A minibinder against acyl-CoA-binding protein

The surface we are looking at belongs to an acyl-CoA-binding protein from Thiomicrorhabdus. It is formed by short stretches of helix and the loops beside them, and it mixes aromatic rings with positive and negative side chains.

Here is the target: MSTPEPQNLSEALELYNDLYALTSQTQGFPYAEECLLSALYRQATIGDCIGSRPSRKEYFERHKFDVWHELKGMPQEDAEVLFIQELMRVNQELTQTIETTAA

And here is the starting binder, 81 residues long: SSDLYVRFRTKGGETRVFTVEEFADYVEANPDDPDARELLQQLMQAFSGGSEALEEKFVNMSAKSDVEAFRYTLADYLAEQ

Computed backbone of the complex, before any changes:
């Protein structure tokens, strides 16, 4: 069984929130994947990186910011496509693991 | 590799000297070693210059995620030295 691919950012965000809630009951959302998804979402909604870089004490927010900064120049439409693609990849990995464990 | 080292007693009882990069590799290869994970988290706390954001995230992280966060934090620390 597979989740249909979201057709836009709003639908993709709903899936992301569902996955985030699901993983919060186990080992949390995978770290590197969350950093990339966060950056792609910001690139798709805001565009190029703005604001102040978080401090080293805020390593998670700083990491997400740094990945977003690396996306500078990516058109917002492309960031949306990549967000959906990465989200579907993560969804497949997480649900494939869950389906295997439940069987 | 870096000039930063730790001594750690592995599950076999042998104390080894690791660079911090080698130690991250050890944690990734031994995700069920809680002493190794705890030391990694303490090192990351030191390299990040504080503890507050670290504690909030680590409540539900996997060993793989711990190592990924550590590698980023170490690289970021070393870039400022």
């Amino acid at each position: 069984m597979s989740t249909p691919e979201p057709q836009n950012l709003s639908e993709a965000l709903e899936l992301y929130n569902d996955l985030y809630a699901l993983t919060s009951q186990t080992q949390g959302f995978p770290y590197a994947e969350e950093c990339l998804l966060s950056a792609l979402y910001r690139q798709a909604t805001i565009g190029d990186c703005i604001g102040s870089r978080p401090s080293r004490k805020e390593y998670f927010e700083r990491h997400k910011f740094d990945v977003w900064h690396e996306l500078k120049g990516m058109p917002q439409e492309d960031a949306e496509v990549l967000f959906i693609q990465e989200l579907m990849r993560v969804n497949q990995e997480l649900t494939q693991t869950i389906e295997t464990t439940a069987a | 590799s870096s000039d930063l080292y730790v001594r750690f007693r592995t599950k076999g009882g042998e104390t080894r000297v690791f660079t911090v990069e080698e130690f991250a590799d050890y944690v990734e290869a031994n995700p069920d070693d809680p002493d190794a994970r705890e030391l990694l988290q303490q090192l990351m706390q030191a390299f990040s210059g504080g503890s507050e954001a670290l504690e909030e995230k680590f409540v539900n992280m996997s060993a793989k995620s711990d190592v990924e966060a550590f590698r980023y934090t170490l690289a970021d620390y070393l870039a400022e030295q």

All structures here are models, and every verdict on binding is a prediction drawn from a modeled interface, with nothing measured. Each step edits the best design so far, which we call the template. The starting design has no reliable position on the target.

We begin with Ser65Thr, in the binder's fourth helix, and predicted affinity decreases. Threonine keeps the hydroxyl and adds a methyl group, but neither version docks convincingly, so there are no contacts to explain the difference. Serine stays.

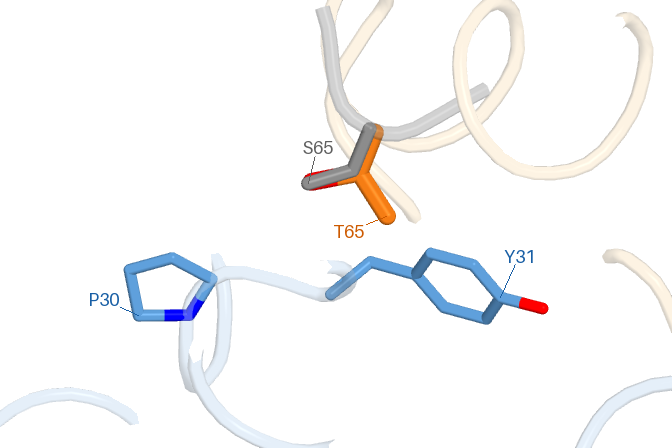
Ser65Thr near target Pro30 and Tyr31, with the old side chain gray, the new one orange and target residues blue, as in all the close-ups. Throughout, dashed lines are the polar contacts of just the one model drawn; some don't hold up in repeat predictions, and the text doesn't count them.

Next is Ser48Val, in the second helix. Predicted affinity increases. The binder now settles into a credible pose, with the valine against target Tyr59. A small hydrocarbon side chain probably makes a better partner for that ring than a polar serine does. This becomes the template.

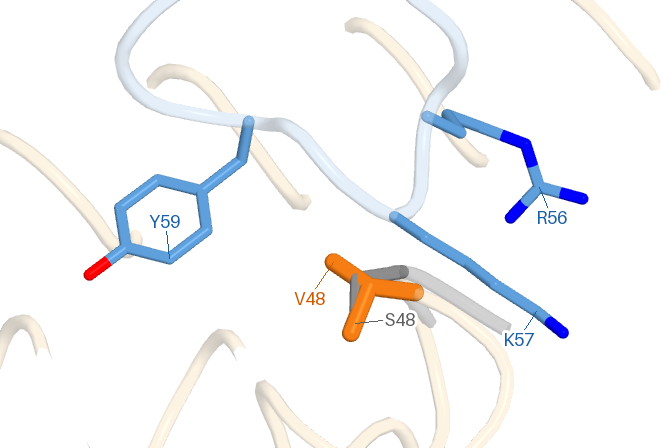
Ser48Val with target Arg56, Lys57 and Tyr59.

Phe47Gln, Ser62Asn and Tyr72Asp come together, and predicted affinity decreases sharply. In the template, binder Phe47 makes a backbone hydrogen bond to target Arg56, and Ser62 rests on target Gln27. Binder Tyr72 lies against target Arg62 and His63 while hydrogen bonding to target Asp66. The variant has no dependable pose, and we cannot divide the blame among the edits.

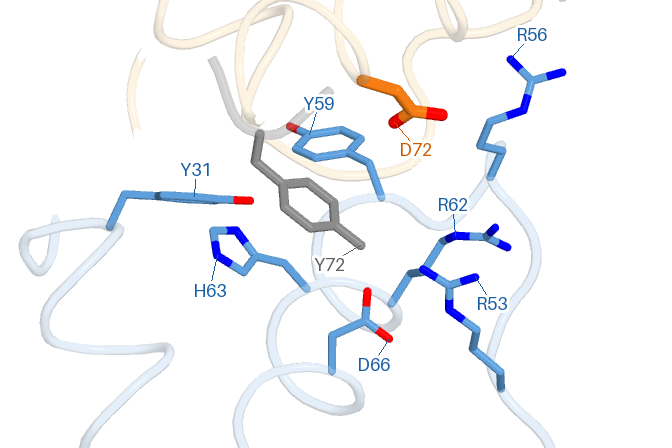
Tyr72Asp laid onto the template's pose, with target Arg62, His63 and Asp66 among the residues drawn.

With Lys57Glu, in the third helix, predicted affinity increases. The lysine leaned on target Phe60, whereas the glutamate lies against target Tyr59 and hydrogen bonds to it, as a carboxylate readily does with a tyrosine hydroxyl. Binder Ala69 and Thr73 also reach Tyr59, and Glu68 meets target Tyr31, although binder Phe58 leaves Tyr59. The new bond may help seat the neighboring helix too. We carry the glutamate forward.

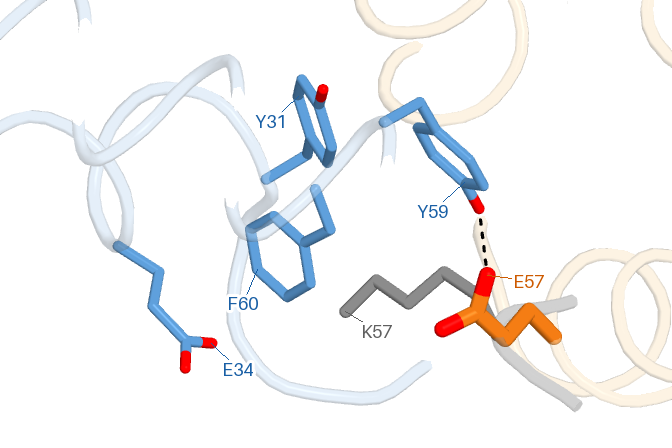
Lys57Glu with target Tyr31, Glu34, Tyr59 and Phe60.

Now take Gly49Asp with Asn60Lys. There is a large decrease in predicted affinity. Binder Gly49, in a loop, only grazed target Lys57, and Asn60, in the third helix, brushed target Thr26, Gln27 and Gly28. Such light contacts do little to explain why the pose becomes uncertain, and neither edit is tested alone.

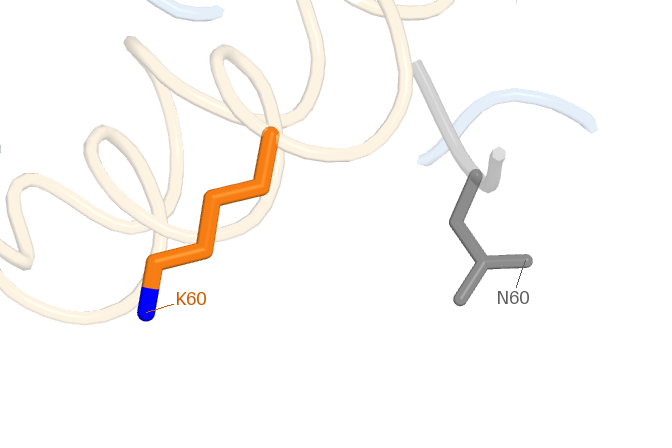
Asn60Lys laid onto the template's pose, with no target residue close enough to draw.

Leu78Glu changes the fourth helix, and predicted affinity decreases steeply. The leucine had no consistent contact with the target, yet the variant lacks a trustworthy pose. Perhaps it supports the binder's own fold, where a charge would be a poor substitute for hydrocarbon.

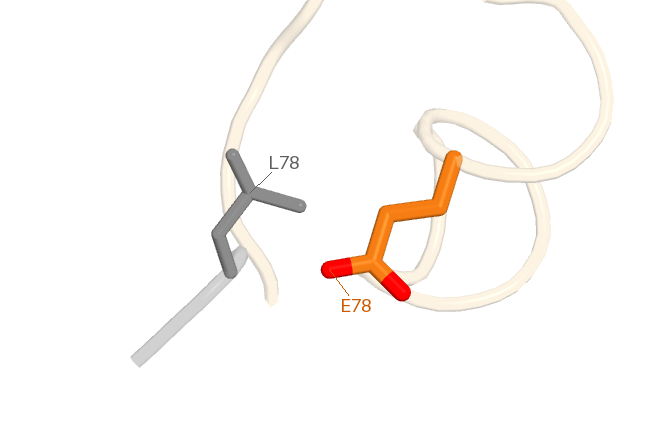
Leu78Glu laid onto the template's pose, with no target residue within drawing range.

Then we have Tyr72Glu, which brings a large decrease in predicted affinity. The tyrosine packed against target Arg62, His63 and Asp66 and hydrogen bonded to that aspartate. Glutamate offers no ring, cannot ordinarily donate the bond, and would bring negative charge toward Asp66. Any of these could explain why the binder no longer docks reliably.

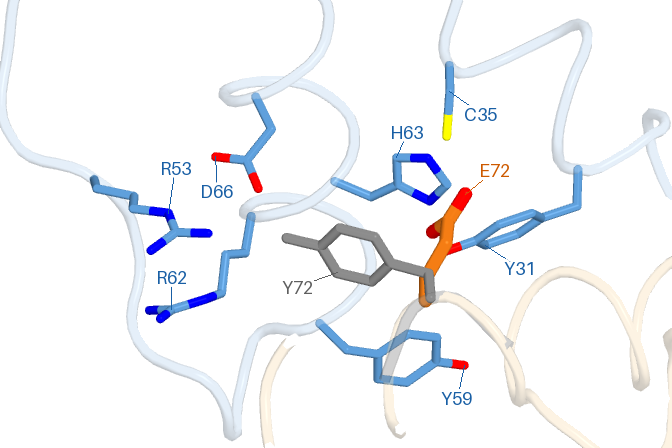
Tyr72Glu laid onto the template's pose, with nearby target residues including Arg62, His63 and Asp66.

The next step combines Phe8His, Gln42Glu and Gly49Asp. Predicted affinity decreases. Binder positions 8, in the first strand, and 42, in the second helix, make no lasting target contact before or after, and Asp49 skims target Lys57 just as glycine did. Elsewhere, binder Glu68 loses a hydrogen bond to the backbone of target Ala32. That may contribute, but we cannot trace it to one edit.

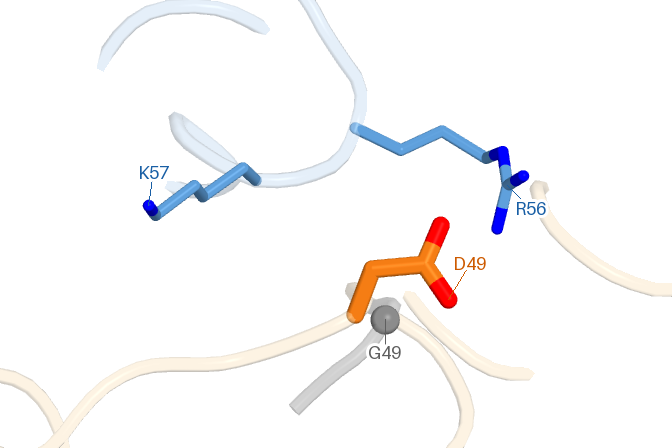
Gly49Asp with target Arg56 and Lys57.

For Tyr72Lys, predicted affinity decreases greatly. A positive side chain might in principle pair with target Asp66, but it would also sit near target Arg62, and no convincing pose emerges. Since both charges fare badly here, the likelier lesson is that the site favors tyrosine's broad ring and hydroxyl.

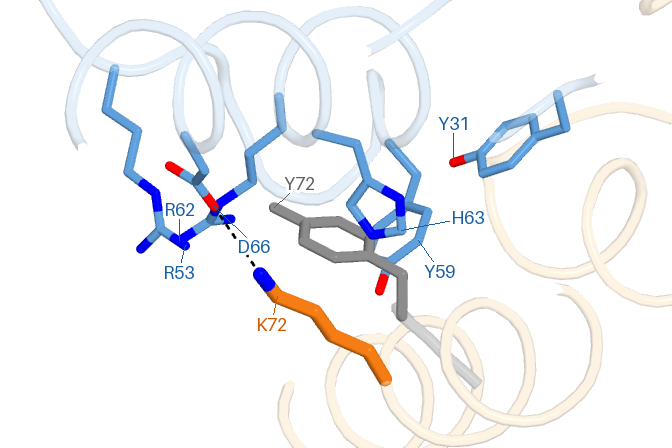
Tyr72Lys with target residues including Arg62, His63 and Asp66.

One position along, Thr73Tyr produces a steep decrease in predicted affinity. The threonine sat against target Tyr59, and with tyrosine in its place the binder's placement is uncertain. The long side chain may simply not fit the space available.

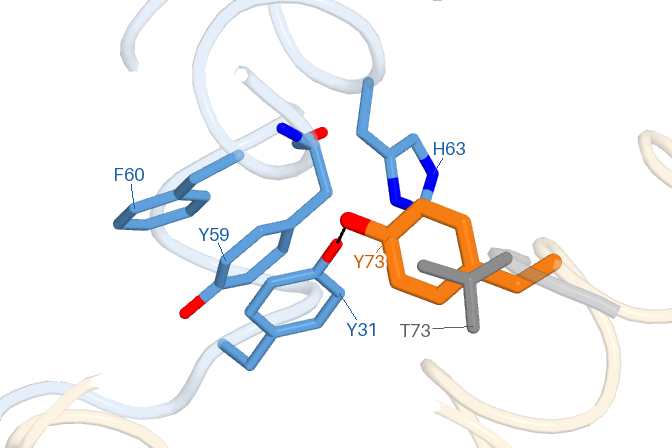
Thr73Tyr with target Tyr31, Tyr59, Phe60 and His63.

Back in the second helix, we try Val48Asp, and predicted affinity decreases markedly. Valine was nestled against target Arg56 and Tyr59. Despite the nearby positive charge, aspartate gives no reliable pose, and neither did the original serine. Both results suggest that this spot calls for nonpolar packing.

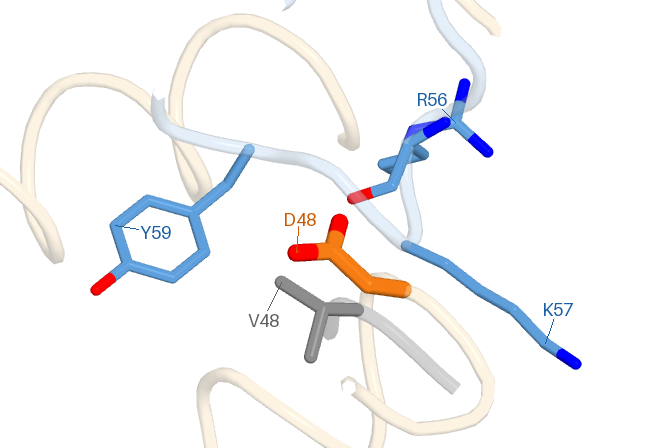
Val48Asp with target Arg56, Lys57 and Tyr59.

Met44Val, Tyr72His and Glu80Tyr arrive as a group, and the decrease in predicted affinity is large. Each replaces a binder residue that touched the target: Met44 at Tyr59, Tyr72 at Arg62, His63 and Asp66, and Glu80 at Arg56. The pose is no longer dependable. With all three changed, we cannot say whether histidine alone could stand in for the tyrosine.

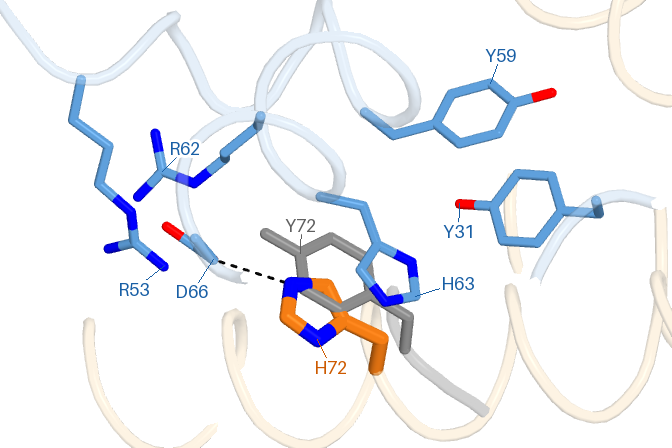
Tyr72His with surrounding target residues, including Arg62, His63 and Asp66.

Pair Gly49Asp with Glu68Asp, and predicted affinity decreases. Binder Glu68, in the fourth helix, packed against target Tyr31 and hydrogen bonded to the backbone of Ala32. The shorter aspartate only rests on Ala32 and remains near the like charge of target Glu33. Binder Ala69 slips off target Tyr59, while Asp49 hardly reaches target Lys57. The pair appears to give up contacts for little return.

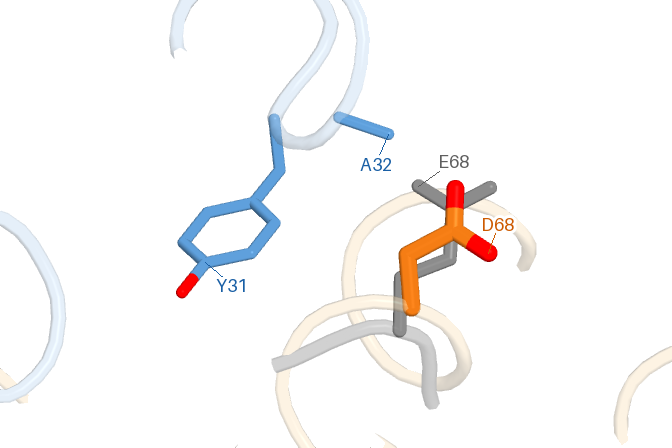
Glu68Asp with target Tyr31 and Ala32.

Now we make Gly49Asp, Asp66Leu and Glu68Asp together. Predicted affinity increases. Binder Asp49 packs against target Lys57, and Asp68 rests on target Ala32, without the old hydrogen bond but clear of Glu33. Binder Phe58 regains target Tyr59 as Leu54 and Ala69 lose it.

The only difference from the previous variant is Asp66Leu, so that edit tips the balance in this setting. Yet binder position 66 has no steady contact with the target as either residue. Leucine favors helices more than aspartate does, so it may stabilize the fourth helix. All three edits enter the template.

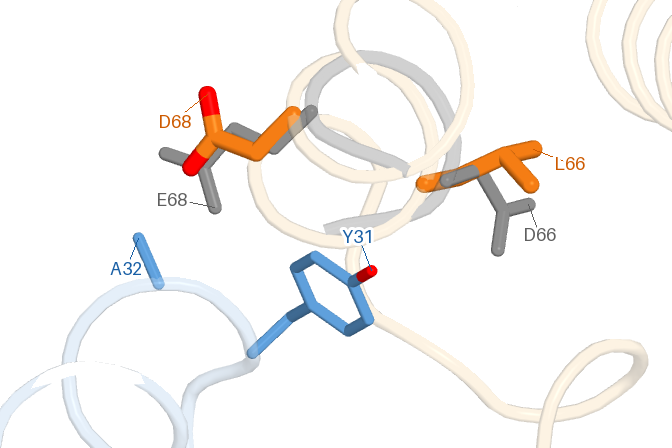
Glu68Asp and Asp66Leu with target Tyr31 and Ala32.

After Phe58Leu and Ala69Pro, predicted affinity decreases sharply. Binder Phe58 lay against target Tyr59, and Ala69 against target Tyr31. Leucine removes an aromatic ring, and proline tends to disrupt a helix because it lacks a backbone amide hydrogen. Either could account for the loss of a credible pose.

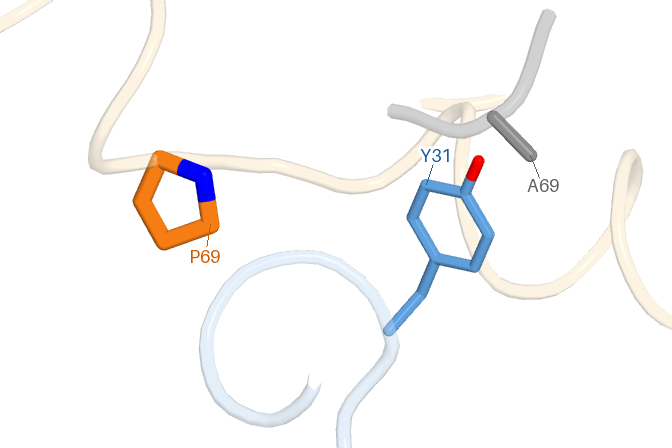
Ala69Pro laid onto the template's pose, beside target Tyr31.

Tyr72Glu returns on the current template, and predicted affinity again decreases by a wide margin. The tyrosine was still making the same packing contacts and its hydrogen bond to target Asp66, and glutamate again leaves the docking uncertain. The edits adopted in between do not make it dispensable.

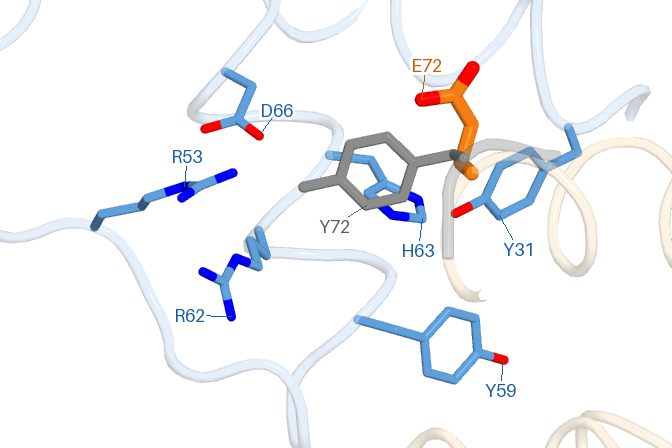
Tyr72Glu with target residues including Arg62, His63 and Asp66.

Here is Phe47Gln by itself, and predicted affinity decreases. The backbone hydrogen bond to target Arg56 gives way to a glancing contact, though the binder stays docked. A side chain does not make that bond directly, so phenylalanine probably helps hold this end of the second helix in position.

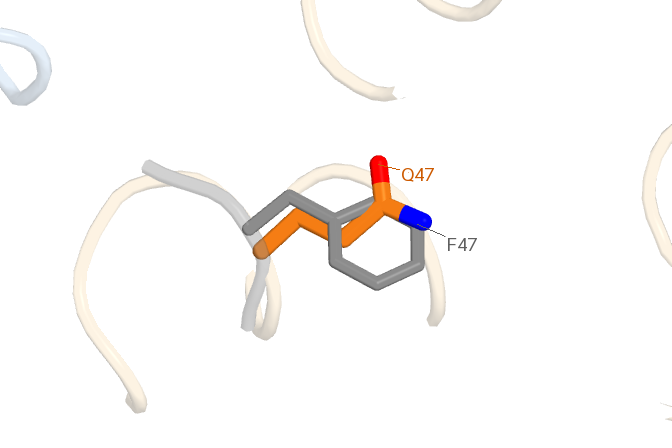
Phe47Gln, with no target residue near enough to be shown.

With Gln41Ile and Thr73His, predicted affinity increases. Binder position 41, in the second helix, stays clear of the target. His73 keeps threonine's packing on target Tyr59 and adds hydrogen bonds to that residue's backbone and to target Tyr31. Binder Val48 gains a backbone-to-backbone hydrogen bond with target Lys57, and Leu54 settles against Lys57 and Tyr59. In exchange, binder Met44 leaves Tyr59, and Tyr72 and Asp76 stop packing on target Arg62.

Histidine is shorter than tyrosine and its ring can both donate and accept hydrogen bonds, which may be why it fits here. Still, no variant separates its effect from that of Gln41Ile. We keep both.

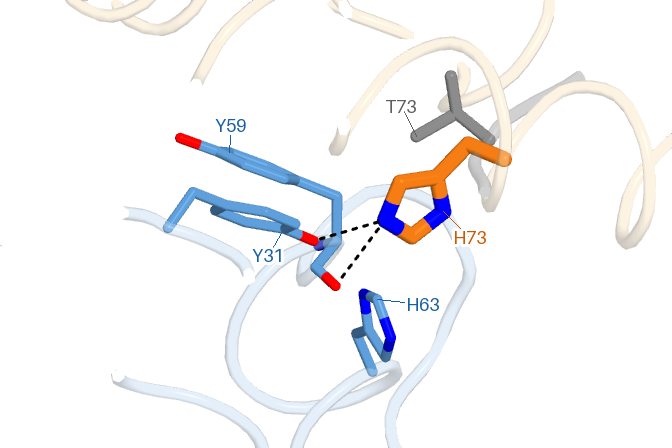
Thr73His with target Tyr31, Tyr59 and His63.

That gives us the best design of the run: SSDLYVRFRTKGGETRVFTVEEFADYVEANPDDPDARELLIQLMQAFVDGSEALEEEFVNMSAKSLVDAFRYHLADYLAEQ

It carries Gln41Ile, Ser48Val, Gly49Asp, Lys57Glu, Asp66Leu, Glu68Asp and Thr73His. Its modeled interface is confident, and its predicted affinity is far above that of the start.

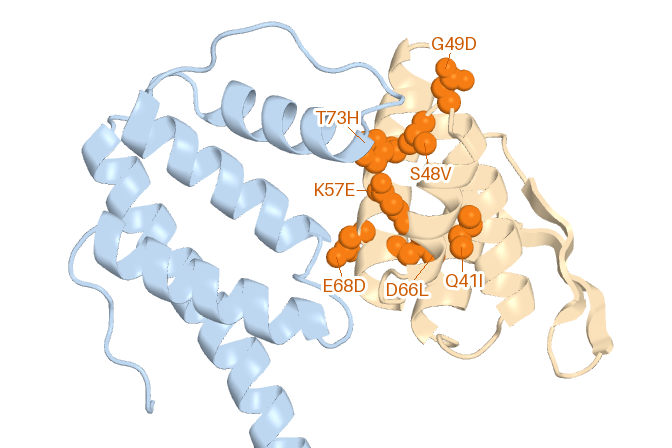
The whole final complex, with the target pale blue, the binder pale orange and side chains that differ from the start as orange spheres.

So what does this target want? The predictions favor a binder that surrounds target Tyr59, with a compact nonpolar side chain at binder position 48, hydrophobic support from Leu54, Phe58 and Met61, and a hydrogen-bonding glutamate at 57. Histidine at 73 links target Tyr59 to Tyr31, which binder Ser65 and Ala69 also contact.

They favor tyrosine at binder position 72, lying against target His63 and donating a hydrogen bond to target Asp66. Farther along that helix, acidic side chains suit the target's arginines, although their separate contributions are untested: binder Asp76 forms salt bridges with Arg53 and Arg62, and Glu80 with those and Arg56. Phenylalanine is preferred at 47, where the backbone meets target Arg56.

The predictions argue against either charge at binder position 72, serine or aspartate at 48, and tyrosine at 73, and proline within the fourth helix is suspect. They also favor leucine over an acidic residue at binder positions 66 and 78, so a position with no steady target contact should not be assumed free to change.